# Nanobody design against an Exiguobacterium GntR regulatory protein

Target, the regulatory protein GntR HTH from Exiguobacterium (possibly one domain of it): MEKKRNAFETNISAIKTMIEKDGFVPGDRIPSERELAERLSISRPSVREALRTLAYLGIIETRHGGGSFLLNRDDHTYIQIIAQFLVTGDSKFEDLAGTLRLLEQAAFVQLADVSILEEHVDSDAAFRETLIATIDNDLFERIWRQVNAFYQSFGQGELYTRAEREAFLKRS

Starting nanobody (VHH): EVQLVESGGGLVQAGGSLRLSCVASGITSNMKDMAWYRQPPGNERDWVATIMILQTLYADSVKGRFTVSRDNAKNTLYLQMNSLEPEDTATYYCWDKVRDIWGQGTLVTVSS

Co-folded model of the target and the binder:
Amino acid sequence: MEKKRNAFETNISAIKTMIEKDGFVPGDRIPSERELAERLSISRPSVREALRTLAYLGIIETRHGGGSFLLNRDDHTYIQIIAQFLVTGDSKFEDLAGTLRLLEQAAFVQLADVSILEEHVDSDAAFRETLIATIDNDLFERIWRQVNAFYQSFGQGELYTRAEREAFLKRS
Amino acid sequence: EVQLVESGGGLVQAGGSLRLSCVASGITSNMKDMAWYRQPPGNERDWVATIMILQTLYADSVKGRFTVSRDNAKNTLYLQMNSLEPEDTATYYCWDKVRDIWGQGTLVTVSS
Repeated sequence: MEKKRNAFETNISAIKTMIEKDGFVPGDRIPSERELAERLSISRPSVREALRTLAYLGIIETRHGGGSFLLNRDDHTYIQIIAQFLVTGDSKFEDLAGTLRLLEQAAFVQLADVSILEEHVDSDAAFRETLIATIDNDLFERIWRQVNAFYQSFGQGELYTRAEREAFLKRS
Repeated sequence: EVQLVESGGGLVQAGGSLRLSCVASGITSNMKDMAWYRQPPGNERDWVATIMILQTLYADSVKGRFTVSRDNAKNTLYLQMNSLEPEDTATYYCWDKVRDIWGQGTLVTVSS
């Protein structure tokens, strides 16, 4: 039931934990397959599969000469790939927009002081991003960012008009 | 296919009230934002109000006088207009923002 999936997930988690524990930052070289296998007590083929998956997800890149390097975690290509497979009709775009509005309205109801949004009234994107940041909830913001990235991949217009953003500032 | 049909417009004296309806044929079960706009004679469409899941936003010119509500069982959006003024004279439209679908409009004329 869990043998193959559990081992793969375990290996990914082990590498993630090592990256965090050892303080690797974007641009740093990740230890070799051999070193990872030794440190984590995992077979080299299993380590290779995990590193390949991390590279596919845009978490690391493998360079000529065999080294793997940690990438900036905000620069993932998989969102674009997933969006291409999910774009099959108008209802998915409507669902993305609707989901963003739900998340953003929840954030707005929680916000005590709207003045932080005033300087961003001219930009729907900046307004919404500033609003989400005020929640101070890392998981909430990550969920929002994923949905927003899918929404933006369609090149769509503003989620709120300027008049609506101004009305948000007046707590109408 | 979703269509929006406004009704309830007419002639009313200043200080009077009207209730507009916007009936959606098709699907309104999704949590989608709906808005009211109005177009005064010879002018651009102006935003009136937007009803969202957690709150409703109003333009300053109508705040306190107009109320938006929604009856999901009837797939109907309402605009209750009180204390009407001659400057409220316009064709009123409902808008499904996500689908970018407008109704045909209903004319409201407020006489002094």

The site is mostly helical. On the target, Glu94 and Asp95 form an acidic edge near Arg101. Leu102, Gln105 and Phe108 continue along that helix, and a second helix supplies Glu164, Ala167, Phe168, Lys170 and Arg171. The starting nanobody places CDR1 and CDR3 by Glu94 and Arg101, while CDR2 spans both helices.

All structures and binding effects here are computed, and none has been measured. Residues are numbered sequentially along each chain, not by an antibody scheme.

## CDR2 and the neighbouring loops

N30H/L57F ranks worse than the starting nanobody. Binder Leu57 originally lies against target Glu164, Ala167 and Phe168, while Asn30 in CDR1 has no consistent partner. The variant has no reliable pose. A rigid phenyl ring may fit poorly where leucine sits, but the histidine cannot be excluded as the cause.

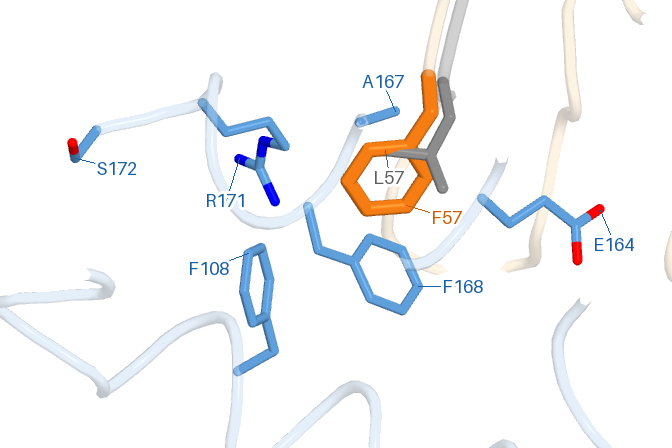
L57F near target Glu164, Ala167 and Phe168, with the old side chain in gray, the new one in orange and target residues in blue. In every panel, a dashed line is a polar contact in that particular model; the text counts only contacts that most of the models share.

I53R is predicted to destabilize the complex severely. Binder Ile53 rests on target Leu102, and with arginine there the nanobody no longer docks convincingly. A long, positive side chain is probably a poor match for this nonpolar spot next to target Arg101.

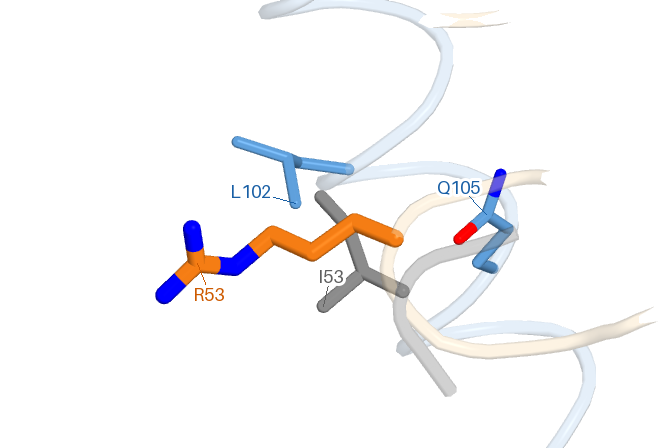
I53R beside target Leu102 and Gln105.

I53Q/V98D ranks better and becomes the current lead. Binder Gln53 keeps the contact with Leu102. In CDR3, Val98 touches only target Glu94, whereas Asp98 also reaches Phe93 and forms a salt bridge with Arg101. Elsewhere on the binder, Lys32 switches its salt bridge from Glu94 to Asp95, Leu54 shifts from Ala106 to Leu102, and the Gln55 backbone hydrogen-bonds to Gln105. The new charge pair is a plausible source of the gain, though the two substitutions are not separated.

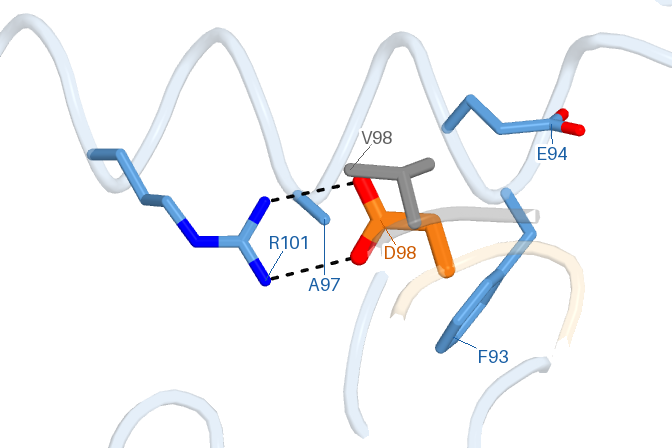
V98D with target Phe93, Glu94, Ala97 and Arg101.

## The surface around target Leu102 and Gln105

D33N/L54D ranks far below the current lead. In the lead, binder Asp33 pairs with target Arg101, and Leu54 covers Leu102 and Gln105 while its backbone hydrogen-bonds to Gln105. The variant's placement is uncertain. It removes one charge and puts another on a partly hydrophobic surface, and either change could contribute.

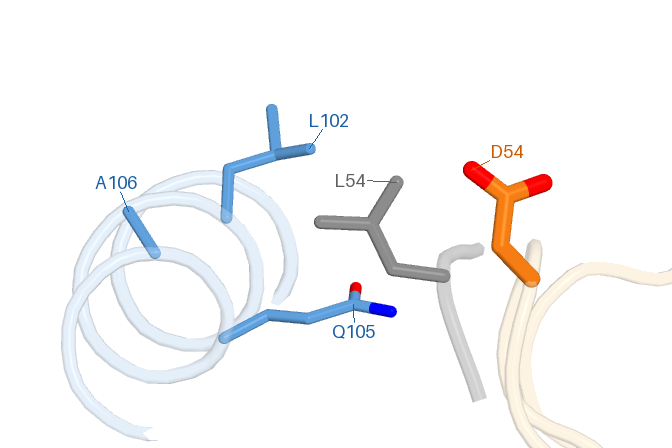
L54D next to target Leu102, Gln105 and Ala106.

L54I/L57S is predicted to be very harmful. Both binder leucines normally lie on the target, Leu54 on Leu102 and Gln105, and Leu57 on Glu164, Ala167 and Phe168. No dependable pose emerges without them. Isoleucine stays hydrophobic but branches nearer the backbone, and serine is too short to cover what leucine does, so packing may suffer on both helices.

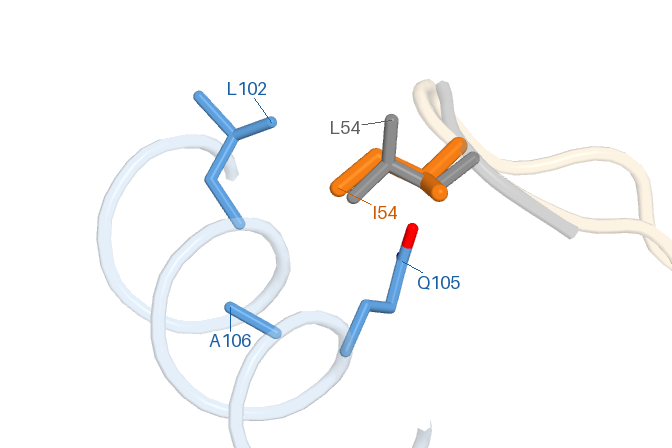
L54I next to target Leu102, Gln105 and Ala106.

K32N/Q55L is predicted to stabilize the complex, and both substitutions enter the current lead. Binder Gln55 touches only target Gln105. Leu55 preserves that contact and its backbone hydrogen bond, and extends to Phe108, Val109, Phe168 and Arg171. Meanwhile Asn32 gives up the lysine's salt bridge to Asp95 and finds no regular partner. The likeliest reading is that burying leucine in a largely hydrophobic patch between the helices is worth more than that charge pair.

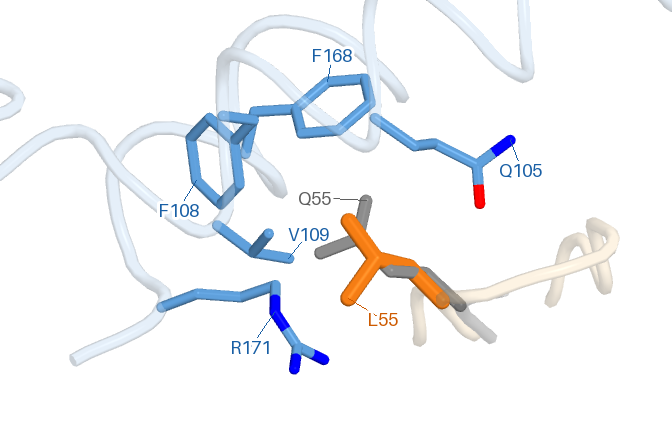
Q55L among target Gln105, Phe108, Val109, Phe168 and Arg171.

L54N, on its own, ranks much worse. Binder Asn54 only grazes Leu102 and Gln105 and lacks the backbone hydrogen bond made by Leu54. Its neighbours suffer too: Met52 leaves Gln105, and Leu55 loses both its hydrogen bond and its contact with Phe108. Binder Asp33 also ends up near the like charge of target Glu164. Asparagine is about the size of leucine but polar, which suggests that hydrophobic packing here helps seat the whole loop.

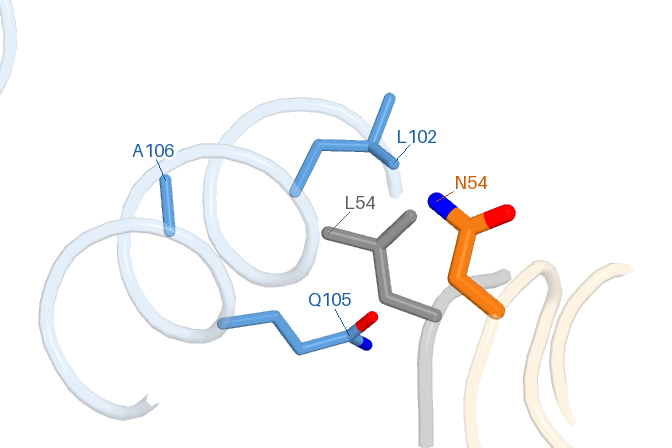
L54N facing target Leu102, Gln105 and Ala106.

Q53M/Y58R is predicted to be harmful. Binder Met53 touches Leu102 just as Gln53 does, and position 58 only brushes target Ala167 as either tyrosine or arginine. These contacts do not explain the decline.

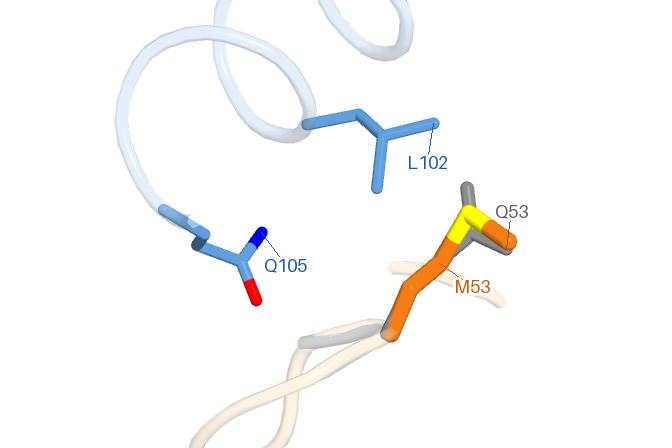
Q53M beside target Leu102 and Gln105.

## The charged region around target Arg101

Y58R/D98M also ranks worse than the current lead. Binder Arg58 again stays at the margin of Ala167. Met98 lies on target Glu94 and Ala97 but cannot replace the aspartate's salt bridge to Arg101. Binder Gln53 gains hydrogen bonds to Gln105 and the Gly98 backbone, evidently without making up the difference. The missing charge pair is a reasonable suspect, although Y58R is common to this design and the previous one.

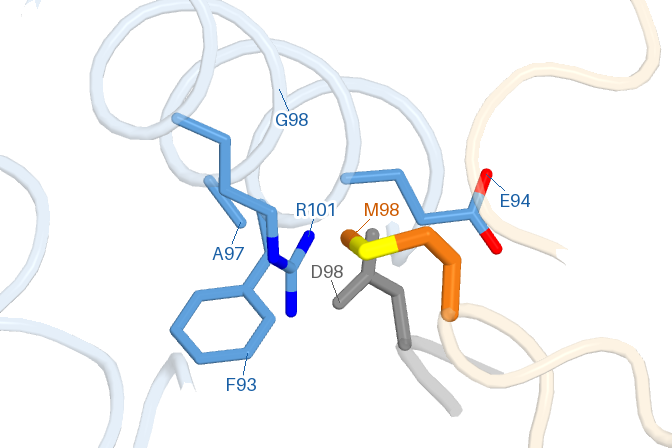
D98M with target Glu94, Ala97 and Arg101.

K97F is predicted to destabilize the complex strongly. Binder Lys97 sits close to the like charge of Arg101, but it also forms a salt bridge with target Glu164 and a hydrogen bond to the Leu159 backbone. Phe97 merely rests against Arg101. Binder Thr50 loses its packing on Glu164, and Asp98 and Arg99 lose theirs on Glu94. The lysine's polar links seem to matter more than any repulsion it brings.

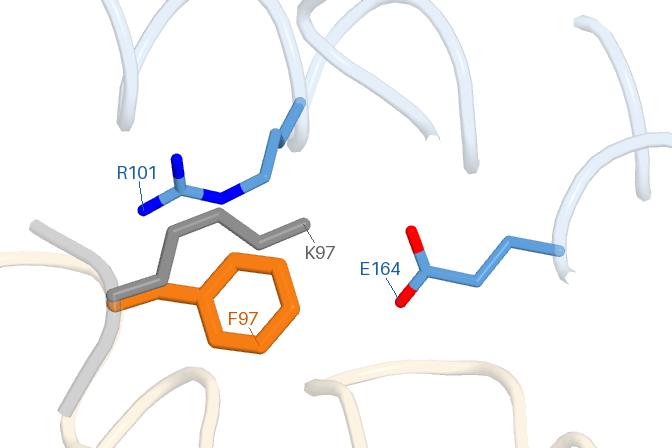
K97F near target Arg101 and Glu164, with the old binder laid onto the new pose.

D33A is predicted to be helpful, and this single substitution gives the new current lead. Binder Ala33 still touches Arg101, though the salt bridge is gone. Around it, binder Asn30 gains a hydrogen bond to Asp95, Asn32 meets target Gly98, and Met52 reaches Tyr160, while Lys97 loses its bond to Leu159. A small, neutral residue may let CDR1 settle closer and avoid the cost of burying a carboxylate. Binder Asp98 remains available to pair with Arg101.

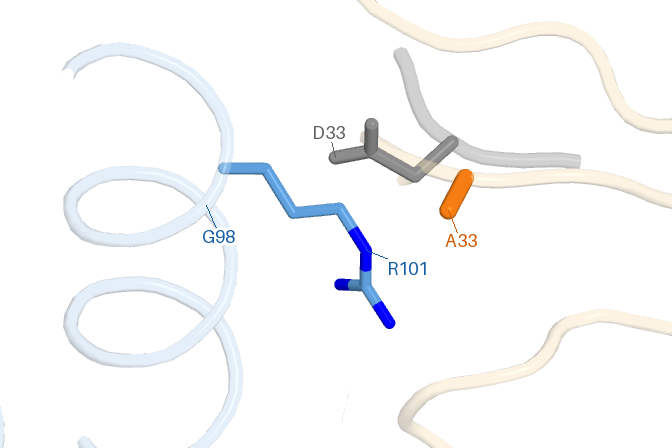
D33A beside target Gly98 and Arg101.

D98N/R99P ranks below this lead. Binder Asn98 keeps the contacts with Glu94 and Ala97, but its link to Arg101 is a hydrogen bond in place of a salt bridge. Pro99 still touches Glu94 without the arginine's charge pairing. Two salt bridges disappear together, and proline also restricts the backbone, so the loss cannot be assigned to either position.

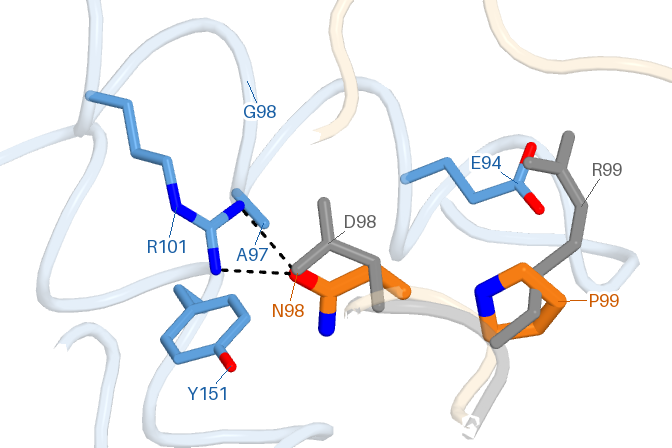
D98N/R99P with target Glu94, Ala97 and Arg101.

## From target Glu164 across to Gly98

T50K/D98L is predicted to be highly harmful. In the lead, binder Thr50 fits against target Glu164 and hydrogen-bonds to it, while Asp98 pairs with Arg101. The variant yields no trustworthy pose. Lysine complements a glutamate in charge, but it may be too long for this space, and binder Lys97 already pairs with Glu164. Leucine at 98 also removes the negative charge facing Arg101.

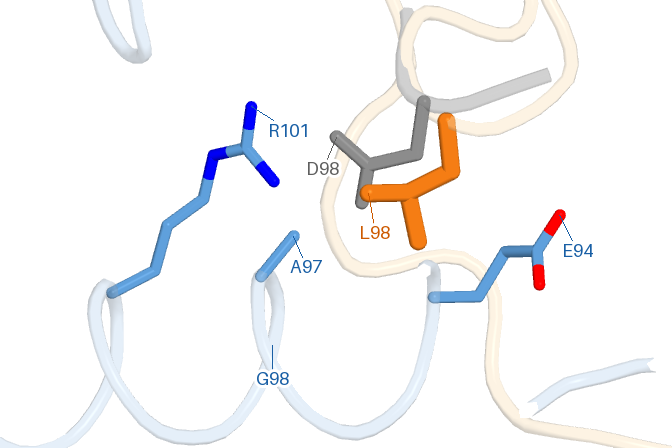
D98L near target Glu94, Ala97 and Arg101, with the variant laid onto the earlier design's pose.

Q53V/K97R ranks far worse. In the current lead, binder Gln53 touches Leu102 and hydrogen-bonds to both Gln105 and the target Gly98 backbone. Val53 retains only the Leu102 contact. Arg97 reproduces the lysine's salt bridge to Glu164 and its closeness to Arg101, and binder Leu55 picks up contact with Phe168. The lost hydrogen bonds are the most visible explanation, but the bulkier arginine may have a cost of its own.

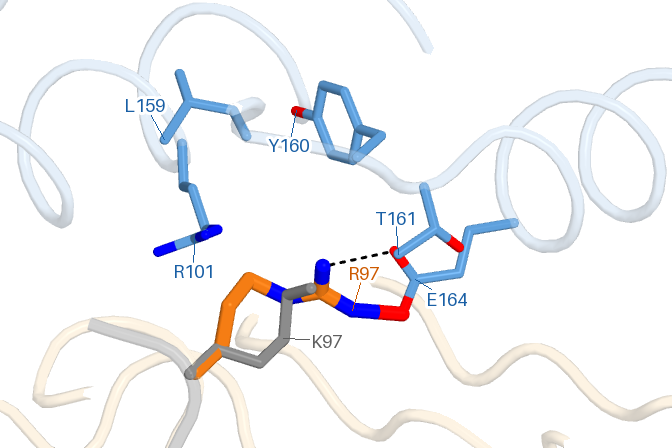
K97R with target Arg101, Tyr160 and Glu164.

M52G/Q53I is predicted to weaken the complex greatly. Binder Met52 bridges target Arg101, Gln105, Tyr160 and Phe168, and Gln53 supplies its hydrogen bonds next door. The variant has no well-defined placement. Isoleucine is compatible with docking in the starting nanobody, so the gap and added flexibility left by glycine may be the larger problem, though M52G is not tested alone.

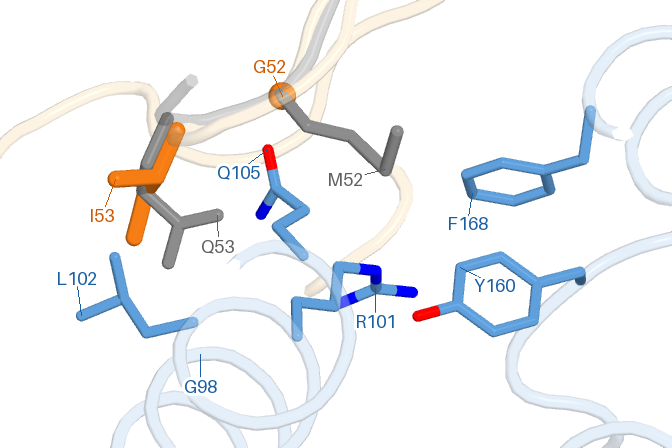
M52G/Q53I near target Gly98, Arg101, Leu102, Gln105, Tyr160 and Phe168, with the variant laid onto the earlier design's pose.

## The assembled interface

The best design overall carries K32N/D33A/I53Q/Q55L/V98D. It ranks far better than the starting nanobody, and its interface is predicted with confidence.

Final sequence: EVQLVESGGGLVQAGGSLRLSCVASGITSNMNAMAWYRQPPGNERDWVATIMQLLTLYADSVKGRFTVSRDNAKNTLYLQMNSLEPEDTATYYCWDKDRDIWGQGTLVTVSS

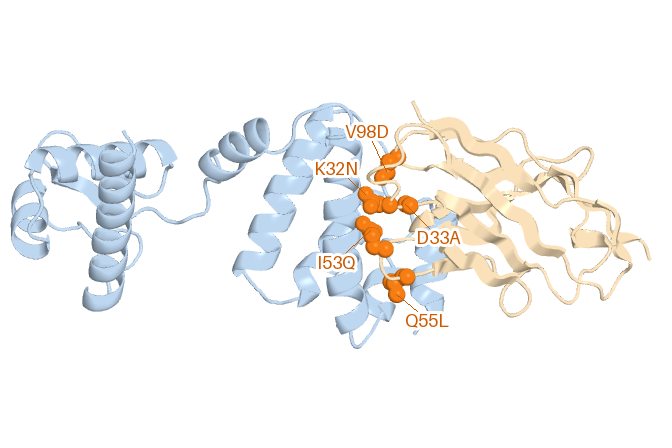
The whole final complex, with the target in pale blue, the binder in pale orange and side chains that differ from the start as orange spheres.

## What the predictions favor at this site

The predictions favor a hydrophobic CDR2 spanning both helices. Binder Met52 lies between them, Leu54 covers Leu102 and Gln105, Leu55 reaches Phe108, and Leu57 rests on Ala167 and Phe168. Target Gln105 takes hydrogen bonds from the backbones of binder residues 54 and 55. Glutamine is preferred at 53, where it can combine packing with hydrogen bonding.

Around this core, the favored charges are binder Lys97 against Glu164, Asp98 against Arg101 and Arg99 against Glu94. Binder Thr50 adds a hydrogen bond to Glu164. Framework Trp47 on the Ala163 to Ala167 stretch and Asp60 against Lys170 are present in both the starting and final designs but are never varied. Not every salt bridge is worth keeping: small, neutral alanine is preferred to aspartate at 33, and the best design does without lysine at 32.

The clearest things to avoid, each tested alone, are arginine at 53, polar asparagine at 54 and phenylalanine at 97. Paired substitutions also argue, less directly, against stripping the side chain from 52, replacing Leu57, putting lysine at 50 or removing the negative charge at 98.